# Antibody variants against an HPr family phosphocarrier

The target was an HPr family phosphocarrier from Ectothiorhodospiraceae.

Target sequence: MNCQSEEHPQPNQGPTAVASQAMDIVNTLGLHARAAGKFSALAAEFPCQIRVTRGQRTVDGKSVMGLMMLAAGCGSQILVEAEGDQAEEALAALSRLVANGFDEGPGAPSPHPGDKGDD

Starting antibody, with VH and VL each numbered sequentially: VH: QVQLVQSGAEVKKPGASVKVSCKASGYTFTYIYIHWVRQAPGQGLEWMGRILFEYGKTKYAPRLQDRVTMTRDTSTSTVYMELSSLRSEDTAVYYCARQMDLDGPAYWGQGTTVTVSS VL: DVVMTQSPLSLPVTLGQPASISCKSSQSLLDLLLYHLLHWFQQRPGQSPRRLIYKASNRDSGVPDRFSGSGSGTDFTLKISRVEAEDVGVYYCMQSLELPLTFGQGTRLEIK

Predicted structure:
Amino acid sequence: MNCQSEEHPQPNQGPTAVASQAMDIVNTLGLHARAAGKFSALAAEFPCQIRVTRGQRTVDGKSVMGLMMLAAGCGSQILVEAEGDQAEEALAALSRLVANGFDEGPGAPSPHPGDKGDD
Amino acid sequence: QVQLVQSGAEVKKPGASVKVSCKASGYTFTYIYIHWVRQAPGQGLEWMGRILFEYGKTKYAPRLQDRVTMTRDTSTSTVYMELSSLRSEDTAVYYCARQMDLDGPAYWGQGTTVTVSS
Amino acid sequence: DVVMTQSPLSLPVTLGQPASISCKSSQSLLDLLLYHLLHWFQQRPGQSPRRLIYKASNRDSGVPDRFSGSGSGTDFTLKISRVEAEDVGVYYCMQSLELPLTFGQGTRLEIK
């Protein structure tokens, strides 16, 4: 369901640009709750519809619960599709986040002091 | 360690605009929110808005959205907050604050005093 | 907007005694990931705010263990087990569940 694919009033120029990119999950915990939160928060900054597919399941890229249901672990691949205004910009941003292991992998700086439940 | 250093104090007349800068150092992140929060003398804290540094996406407090603009310069790691049509009640200390994770403001700049007087 | 209500607004405490500050929100602060998006800040006289507690109960780096946070839903508490002179200042709760971010009115802690 894409409630935002119709952001422009011009029918011919609407948010119909469709782009897609396969992205490799590289962080140890995969697309778990915190990573899904970061992905969905970043996706929500763009007006386009974002869909994420793993295997035969496709979910809303702006839904934390949907993303978690993909169960995409380390080493798996997801297909991210963006349709509408700023679709390619959204994919580029999400690709960088995923490639950086959601800022959780080895060598990645911690985005929060105590993000492992300890100070 | 991430540090936020803000521009110096400003004195303005009603109707003018002010632009406060906030420079971040020591970072290589894919996305960081910088928040702006102000505090009138003797008063509490009021959230003004935030900017997603790398992509320039903004959200503003509804009370201020028609007077506030937040921008950034990625080459200097600096964000800016501009408040227009200043009134005496805009006299406050203006803070920038870096968000950590999804938890809102975490690390705060030193504050910039803006005084609006006729 | 989510309204954050602190009590008491003024809290005189004897050195070495415990202090407790209440924060109530106009709606539940529980997010979809089951975190309580309620955070506590300390502002010492003349200084910028400093985060003490994030997600209701997690102590931030460098915060002494005499500070603890608890609560759920709409009712949250910051406790200081033994107040020290350096604890003087104003304490704020803040919710990050919805925009605009909103703070409580502040609780001024003073040594009596």
């Amino acid at each position: 369901m894409n409630c935002q694919s119709e952001e422009h009033p011009q029918p011919n120029q609407g948010p119909t640009a469709v782009a897609s990119q396969a992205m490799d999950i590289v962080n140890t915990l995969g697309l778990h709750a915190r990573a899904a939160g970061k992905f969905s928060a970043l996706a929500a900054e763009f007006p386009c519809q974002i869909r994420v597919t793993r295997g035969q399941r496709t979910v809303d890229g702006k839904s934390v619960m949907g993303l978690m249901m993909l169960a995409a672990g380390c080493g798996s691949q997801i297909l991210v599709e963006a349709e509408g205004d700023q679709a390619e910009e959204a994919l580029a941003a999400l690709s960088r986040l995923v490639a950086n292991g959601f800022d959780e992998g080895p060598g990645a700086p911690s985005p929060h002091p105590g993000d492992k439940g300890d100070d | 360690q991430v540090q936020l250093v803000q521009s110096g104090a400003e004195v303005k007349k009603p109707g003018a605009s002010v632009k406060v800068s906030c420079k971040a150092s020591g970072y290589t992140f894919t996305y960081i929110y910088i928040h702006w929060v102000r505090q009138a003398p003797g008063q509490g804290l009021e959230w003004m808005g935030r900017i997603l540094f790398e992509y320039g996406k903004t959200k503003y407090a509804p009370r201020l959205q028609d007077r506030v603009t937040m921008t950034r310069d990625t080459s200097t790691s600096t964000v800016y907050m501009e408040l227009s049509s200043l009134r005496s009640e805009d006299t406050a200390v203006y803070y920038c604050a870096r968000q950590m994770d999804l938890d809102g403001p975490a690390y705060w700049g030193q504050g910039t005093t803006v005084t609006v007087s006729s | 907007d989510v309204v954050m209500t602190q009590s008491p607004l003024s809290l005189p405490v004897t050195l070495g005694q415990p202090a407790s500050i209440s924060c109530k929100s106009s709606q539940s602060l529980l997010d979809l990931l089951l975190y309580h998006l309620l955070h506590w800040f300390q502002q010492r006289p003349g200084q910028s705010p400093r985060r003490l507690i994030y997600k209701a109960s997690n102590r931030d780096s460098g915060v002494p263990d005499r500070f603890s946070g608890s609560g759920s839903g709409t009712d949250f508490t910051l406790k200081i087990s033994r107040v020290e002179a350096e604890d003087v200042g104003v304490y704020y709760c803040m919710q990050s569940l919805e925009l605009p971010l909103t703070f409580g009115q502040g609780t001024r802690l003073e040594i009596k």

All structures and binding outcomes described here were computed, not measured.

## The VH loops and the target's helices and tail

Variant 1 combined VH K57I, VH M100D and VL Y35D. VH K57 had rested against target E45 and F46 and hydrogen-bonded to Q86, VH M100 had met target P111 and H112, and VL Y35 had lacked a steady partner. Computed binding fell sharply. The antibody could not be placed reliably, leaving no new contacts to interpret.

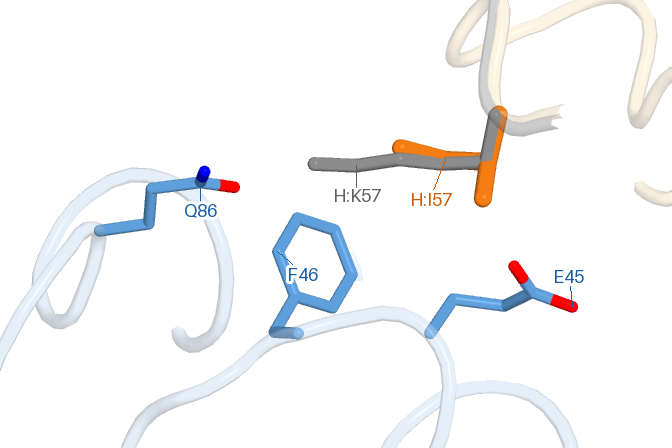
VH K57I overlaid on the earlier pose, with the old side chain gray, the new one orange, and target E45, F46 and Q86 blue. Throughout, dashed lines are the polar contacts of just the one model drawn; only those that persist from model to model count as bonds in the text.

Variant 2 made VH M100L, VH Y107M and VL Y35E. VH M100 had lain against target P111 and H112, VH Y107 had grazed P113, and VL Y35 had been unengaged. The modelled interface improved, and this became the template. Both new VH residues packed against target P113, while VL E35 just reached R34. A closer nonpolar fit to the target's proline-rich tail may have helped.

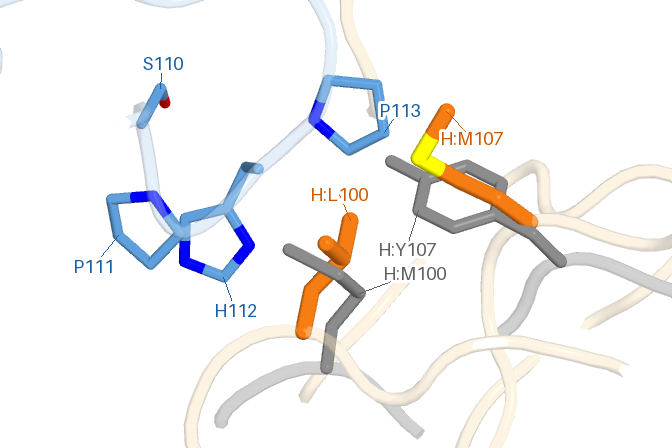
VH M100L and Y107M beside target P111, H112 and P113.

Variant 3 introduced VH Y31I, VH Y33F and VL D60S. VH Y31 had contacted target A41 and L42, VH Y33 had hydrogen-bonded to E45, and VL D60 had skimmed H112 and P113. Computed binding went up, and all three replacements were carried forward. VH I31 settled against target K38 and L97, with a backbone hydrogen bond to target D103. The other two positions lost contact, making isoleucine's fit the likeliest, though unproven, contributor.

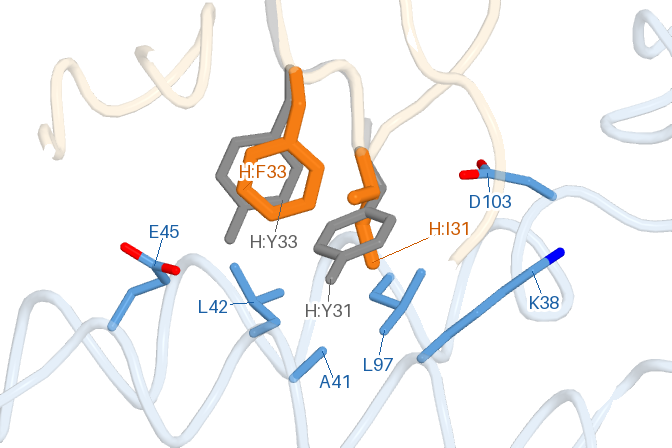
VH Y31I and Y33F with target K38, E45, L97 and D103.

Variant 4 tried VH I31Y, F33Y and L100M. The isoleucine had engaged target K38, L97 and D103, the phenylalanine had brushed E45, and the leucine had met P111. The modelled interface deteriorated. In a shifted pose, VH Y31 met target L42 and VH M100 met G117. VH Y33 regained its bond to target E45, apparently too little to offset the other changes.

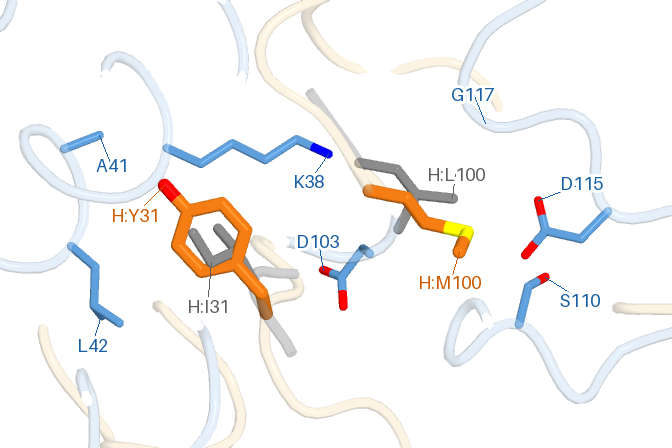
VH I31Y and L100M among target K38, L42, D103 and G117.

## The rim around CDR-H1 and CDR-L1

Variant 5 carried VH T28L, VH R50K and VL R59I. VH T28 had grazed target N100 and P109, VH R50 had formed a salt bridge with E45, and VL R59 had held no steady contact. Computed binding dropped steeply, and no dependable pose emerged. Lysine keeps arginine's charge but may have lacked the reach for that bridge.

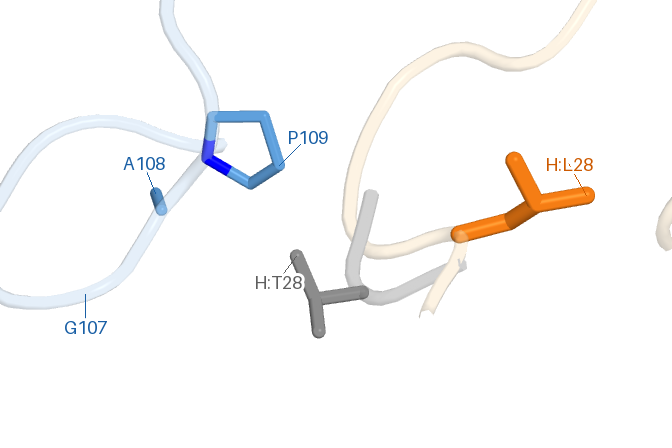
VH T28L overlaid on the template's pose near target G107, A108 and P109.

Variant 6 brought together VH T28V, VL L32Y and VL L33S. VH T28 had skimmed target N100 and P109, VL L32 had brushed M65, and VL L33 had covered A33. Computed binding went down. The antibody shifted, with VL Y32 against target M65 and VH R98 bridging to D115, but VL S33 scarcely reached A33 and VH E54 stopped packing against R96. Lost packing perhaps outweighed the gains.

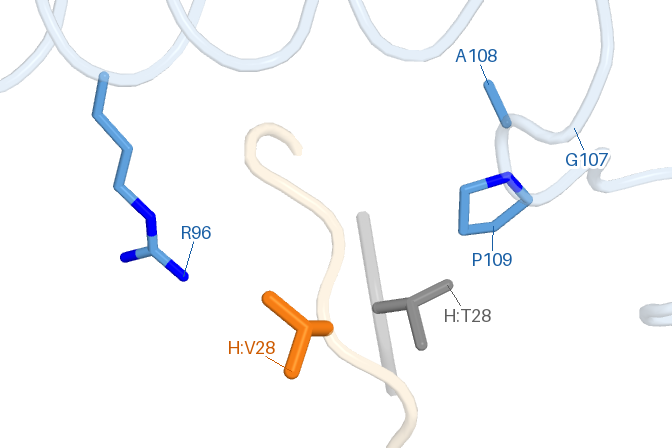
VH T28V with target R96, A108 and P109.

Variant 7 made VH F33Y, VL L32V and VL L37N. VH F33 had lightly touched target E45, VL L32 had done likewise at M65, and VL L37 had lacked a partner. The modelled interface improved, giving a new template. VH Y33 hydrogen-bonded to target E45, VL V32 packed against V64, and VL N37 stayed unengaged. Either new contact could have helped, although the same tyrosine had not rescued variant 4.

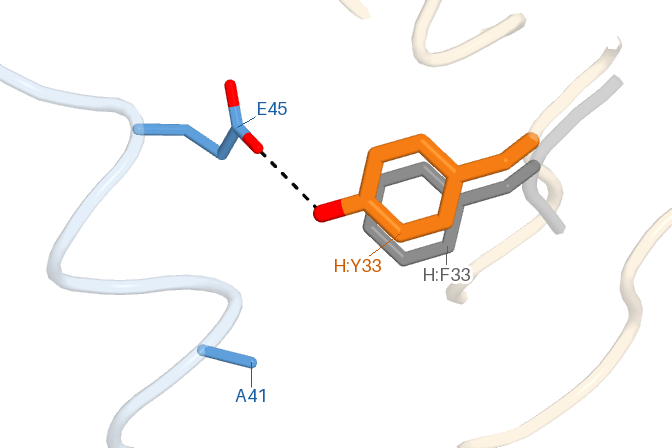
VH F33Y beside target A41 and E45.

## The target's E45 patch and R34 helix

Variant 8 combined VH Y33E, K57R and L102Y. The tyrosine had bonded to target E45, the lysine had contacted E45, F46 and Q86, and the leucine had nestled against R34, G37 and K38. The modelled interface deteriorated badly. VH R57 kept the lysine's partners, but the pose moved and VH E33 and Y102 disengaged. Repulsion from target E45 and a poor fit for the larger ring were plausible causes.

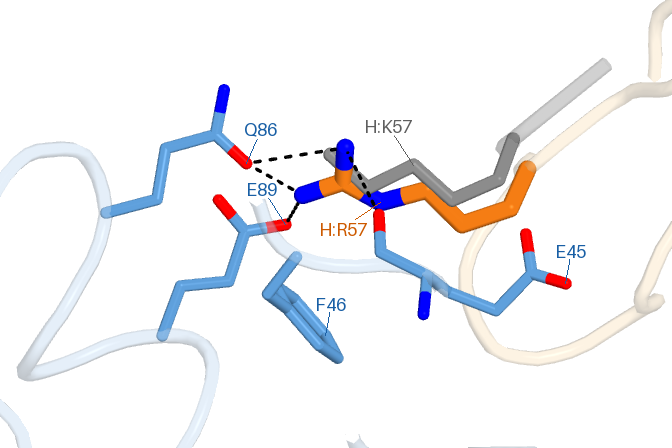
VH K57R with target E45, F46 and Q86.

Variant 9 introduced VH I31Y, L100M and M107Y. The isoleucine had spanned target K38 and L97, the leucine had grazed P111, and the methionine had no steady partner in this template. Computed binding declined. VH M100 reached target H112 and VH Y107 bonded to the backbone of G114 and D115, while VH Y31 lost L97. That nonpolar contact may have mattered more than added bonds to the tail.

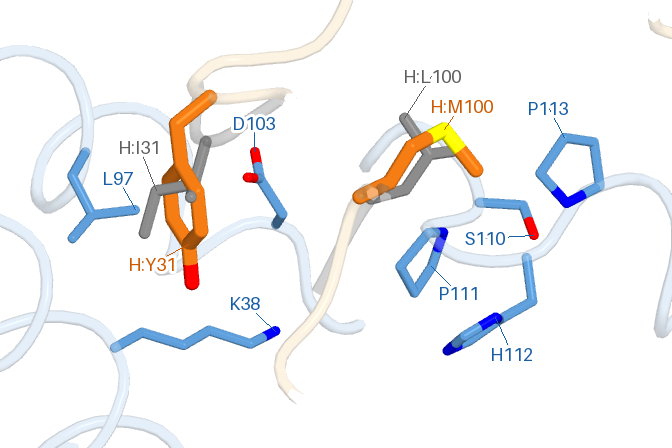
VH I31Y and L100M with target K38, L97, P111 and H112.

Variant 10 carried VH K57I, VH M107Y and VL E35D. VH K57 had touched target E45, F46 and Q86, VH M107 had been unengaged, and VL E35 had formed a salt bridge with R34. The modelled interface worsened. VH I57 kept its packing but could not bond to target Q86, a possible cause, and the shorter VL D35 only brushed R34.

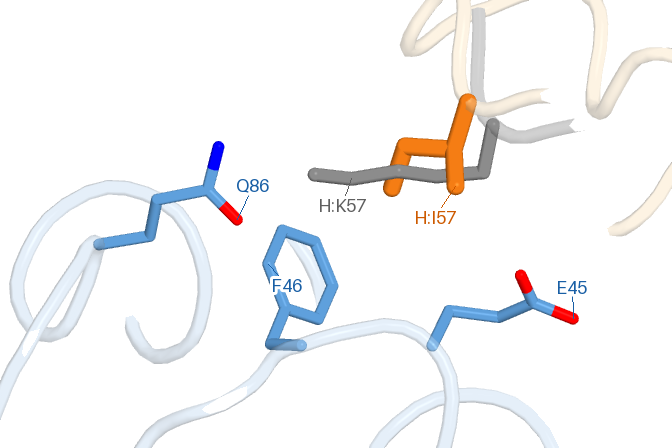
VH K57I beside target E45, F46 and Q86.

Variant 11 tried VH Y55L, VH L100I and VL E35L. VH Y55 had covered target L42 and A93, VH L100 had skimmed P111, and VL E35 had paired with R34. Computed binding fell. VH L55 traded target L42 for F46, VH I100 met D118, and VL L35 lost the bridge. Despite small gains elsewhere, losing the aromatic ring's coverage may have been costly.

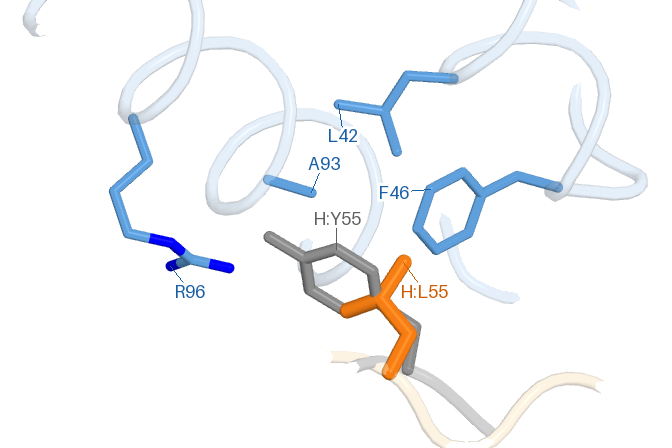
VH Y55L among target L42, F46, A93 and R96.

## CDR-H1 beside target L97 and D103

Variant 12 made VH I31S, VH M107V and VL Y54F. VH I31 had rested on target K38 and L97, VL Y54 on H112, and VH M107 on nothing steadily. The modelled interface deteriorated. VH S31 merely grazed target D103 and VL F54 left H112, although VH Y27 gained S110 and P111. Serine was probably too small and polar to stand in for isoleucine.

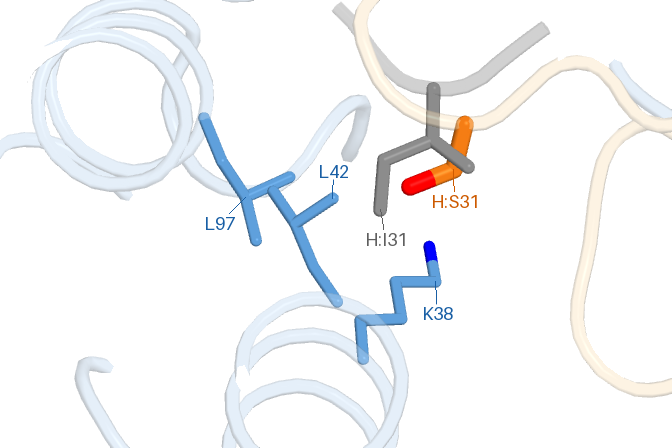
VH I31S with target K38, L42 and L97.

Variant 13 combined VH T30D, Y55F and M107Y. The threonine had packed against target R96 and L97 and bonded to target D103, the tyrosine had met L42 and A93, and the methionine had been unengaged. Computed binding plunged. The pose shifted, VH F55 lost target L42, and VH F29 and I31 shed contacts. VH D30 sat near the negatively charged target D103, suggesting that repulsion had displaced the loop.

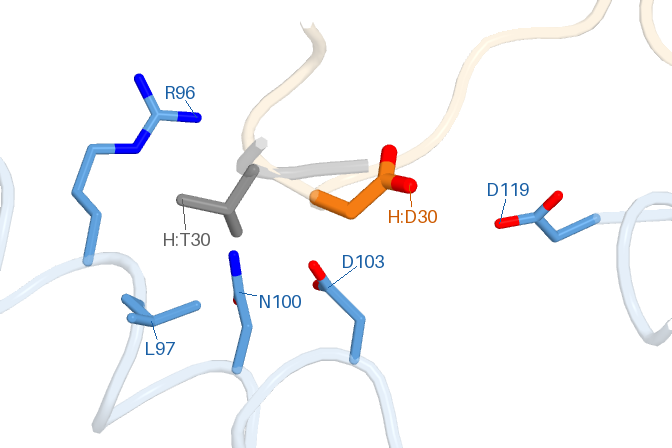
VH T30D near target R96, L97, N100 and D103.

## CDR-H2, CDR-H3 and the VL edge

Variant 14 introduced VH Y33R, K57I and L100E. The tyrosine had bonded to target E45, the lysine to Q86, and the leucine had brushed P111. The modelled interface became far worse. VH R33 formed a salt bridge with target E45, but the pose moved, the Q86 bond vanished and VH E100 found no partner. The new charge pair seemingly could not compensate.

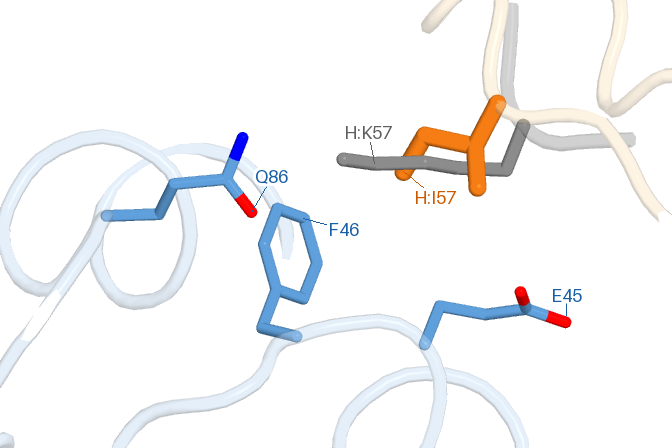
VH K57I with target E45, F46 and Q86.

Variant 15 carried VH K57M, VH L102Q and VL S61N. VH K57 had engaged target E45, F46 and Q86, VH L102 had fitted against R34, G37 and K38, and VL S61 had grazed G114 and K116. Computed binding went down markedly. VL N61 reached target D119, but VH M57 lost Q86 and VH Q102 only skimmed R34 and A41. Losing both a hydrogen bond and leucine's nonpolar packing was the likely cost.

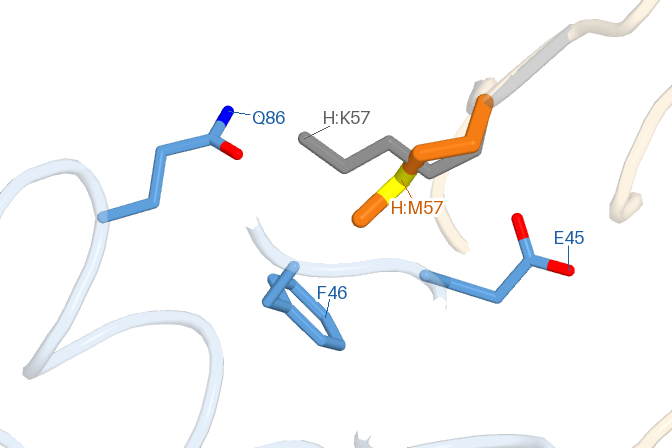
VH K57M beside target E45, F46 and Q86.

Variant 16 made VH T28P, VL E35D and VL S61D. VH T28 had brushed target N100 and P109, VL E35 had bridged to R34, and VL S61 had skimmed G114 and K116. Computed binding held about level, and the template was kept. VH P28 remained marginal, and neither VL aspartate held a steady contact, suggesting that this salt bridge was dispensable.

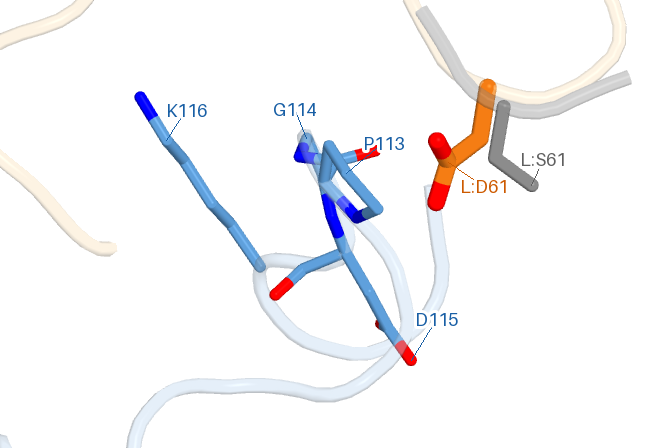
VL S61D near target G114, D115 and K116.

## The whole interface

Variant 7 was the best overall, carrying VH Y31I, M100L and Y107M with VL L32V, Y35E, L37N and D60S. Its computed binding was far above the starting antibody's, and its interface was predicted with moderate confidence.

Final sequence: VH: QVQLVQSGAEVKKPGASVKVSCKASGYTFTIIYIHWVRQAPGQGLEWMGRILFEYGKTKYAPRLQDRVTMTRDTSTSTVYMELSSLRSEDTAVYYCARQLDLDGPAMWGQGTTVTVSS VL: DVVMTQSPLSLPVTLGQPASISCKSSQSLLDVLLEHNLHWFQQRPGQSPRRLIYKASNRSSGVPDRFSGSGSGTDFTLKISRVEAEDVGVYYCMQSLELPLTFGQGTRLEIK

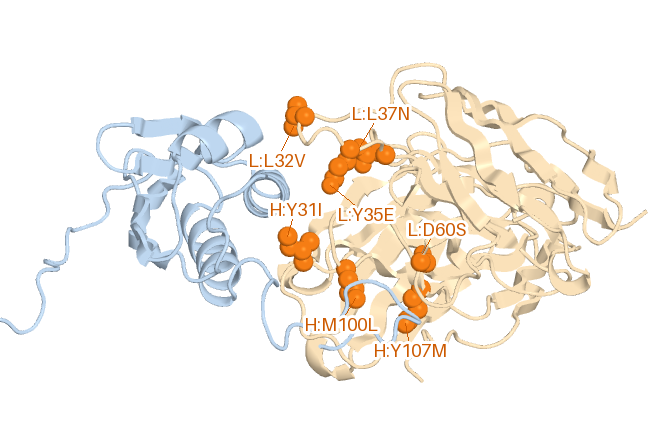
The final complex, with the target pale blue, the antibody pale orange, and side chains that differ from the start as orange spheres.

Because replacements came in groups, preferences at single positions remained inferences. Along the target's helices, the predictions favored branched nonpolar side chains: VH I31 on K38 and L97, VH L102 over G37, and VL V32 and L33 around V64. They also favored the ring of VH Y55 on target L42 and A93, and polar partners around target E45, with VH R50 supplying a salt bridge and VH K57 reaching on to Q86. VH position 33 accepted tyrosine or phenylalanine. Near the target's tail, VH L100 and M107 were favored, although their final contacts did not explain why.

The predictions disfavored acidic residues at VH 30, 33 and 100, tyrosine or serine at VH 31, and every replacement tried for VH K57 or L102. Extra contacts with the far end of the target's tail did not make up for losses on its helices.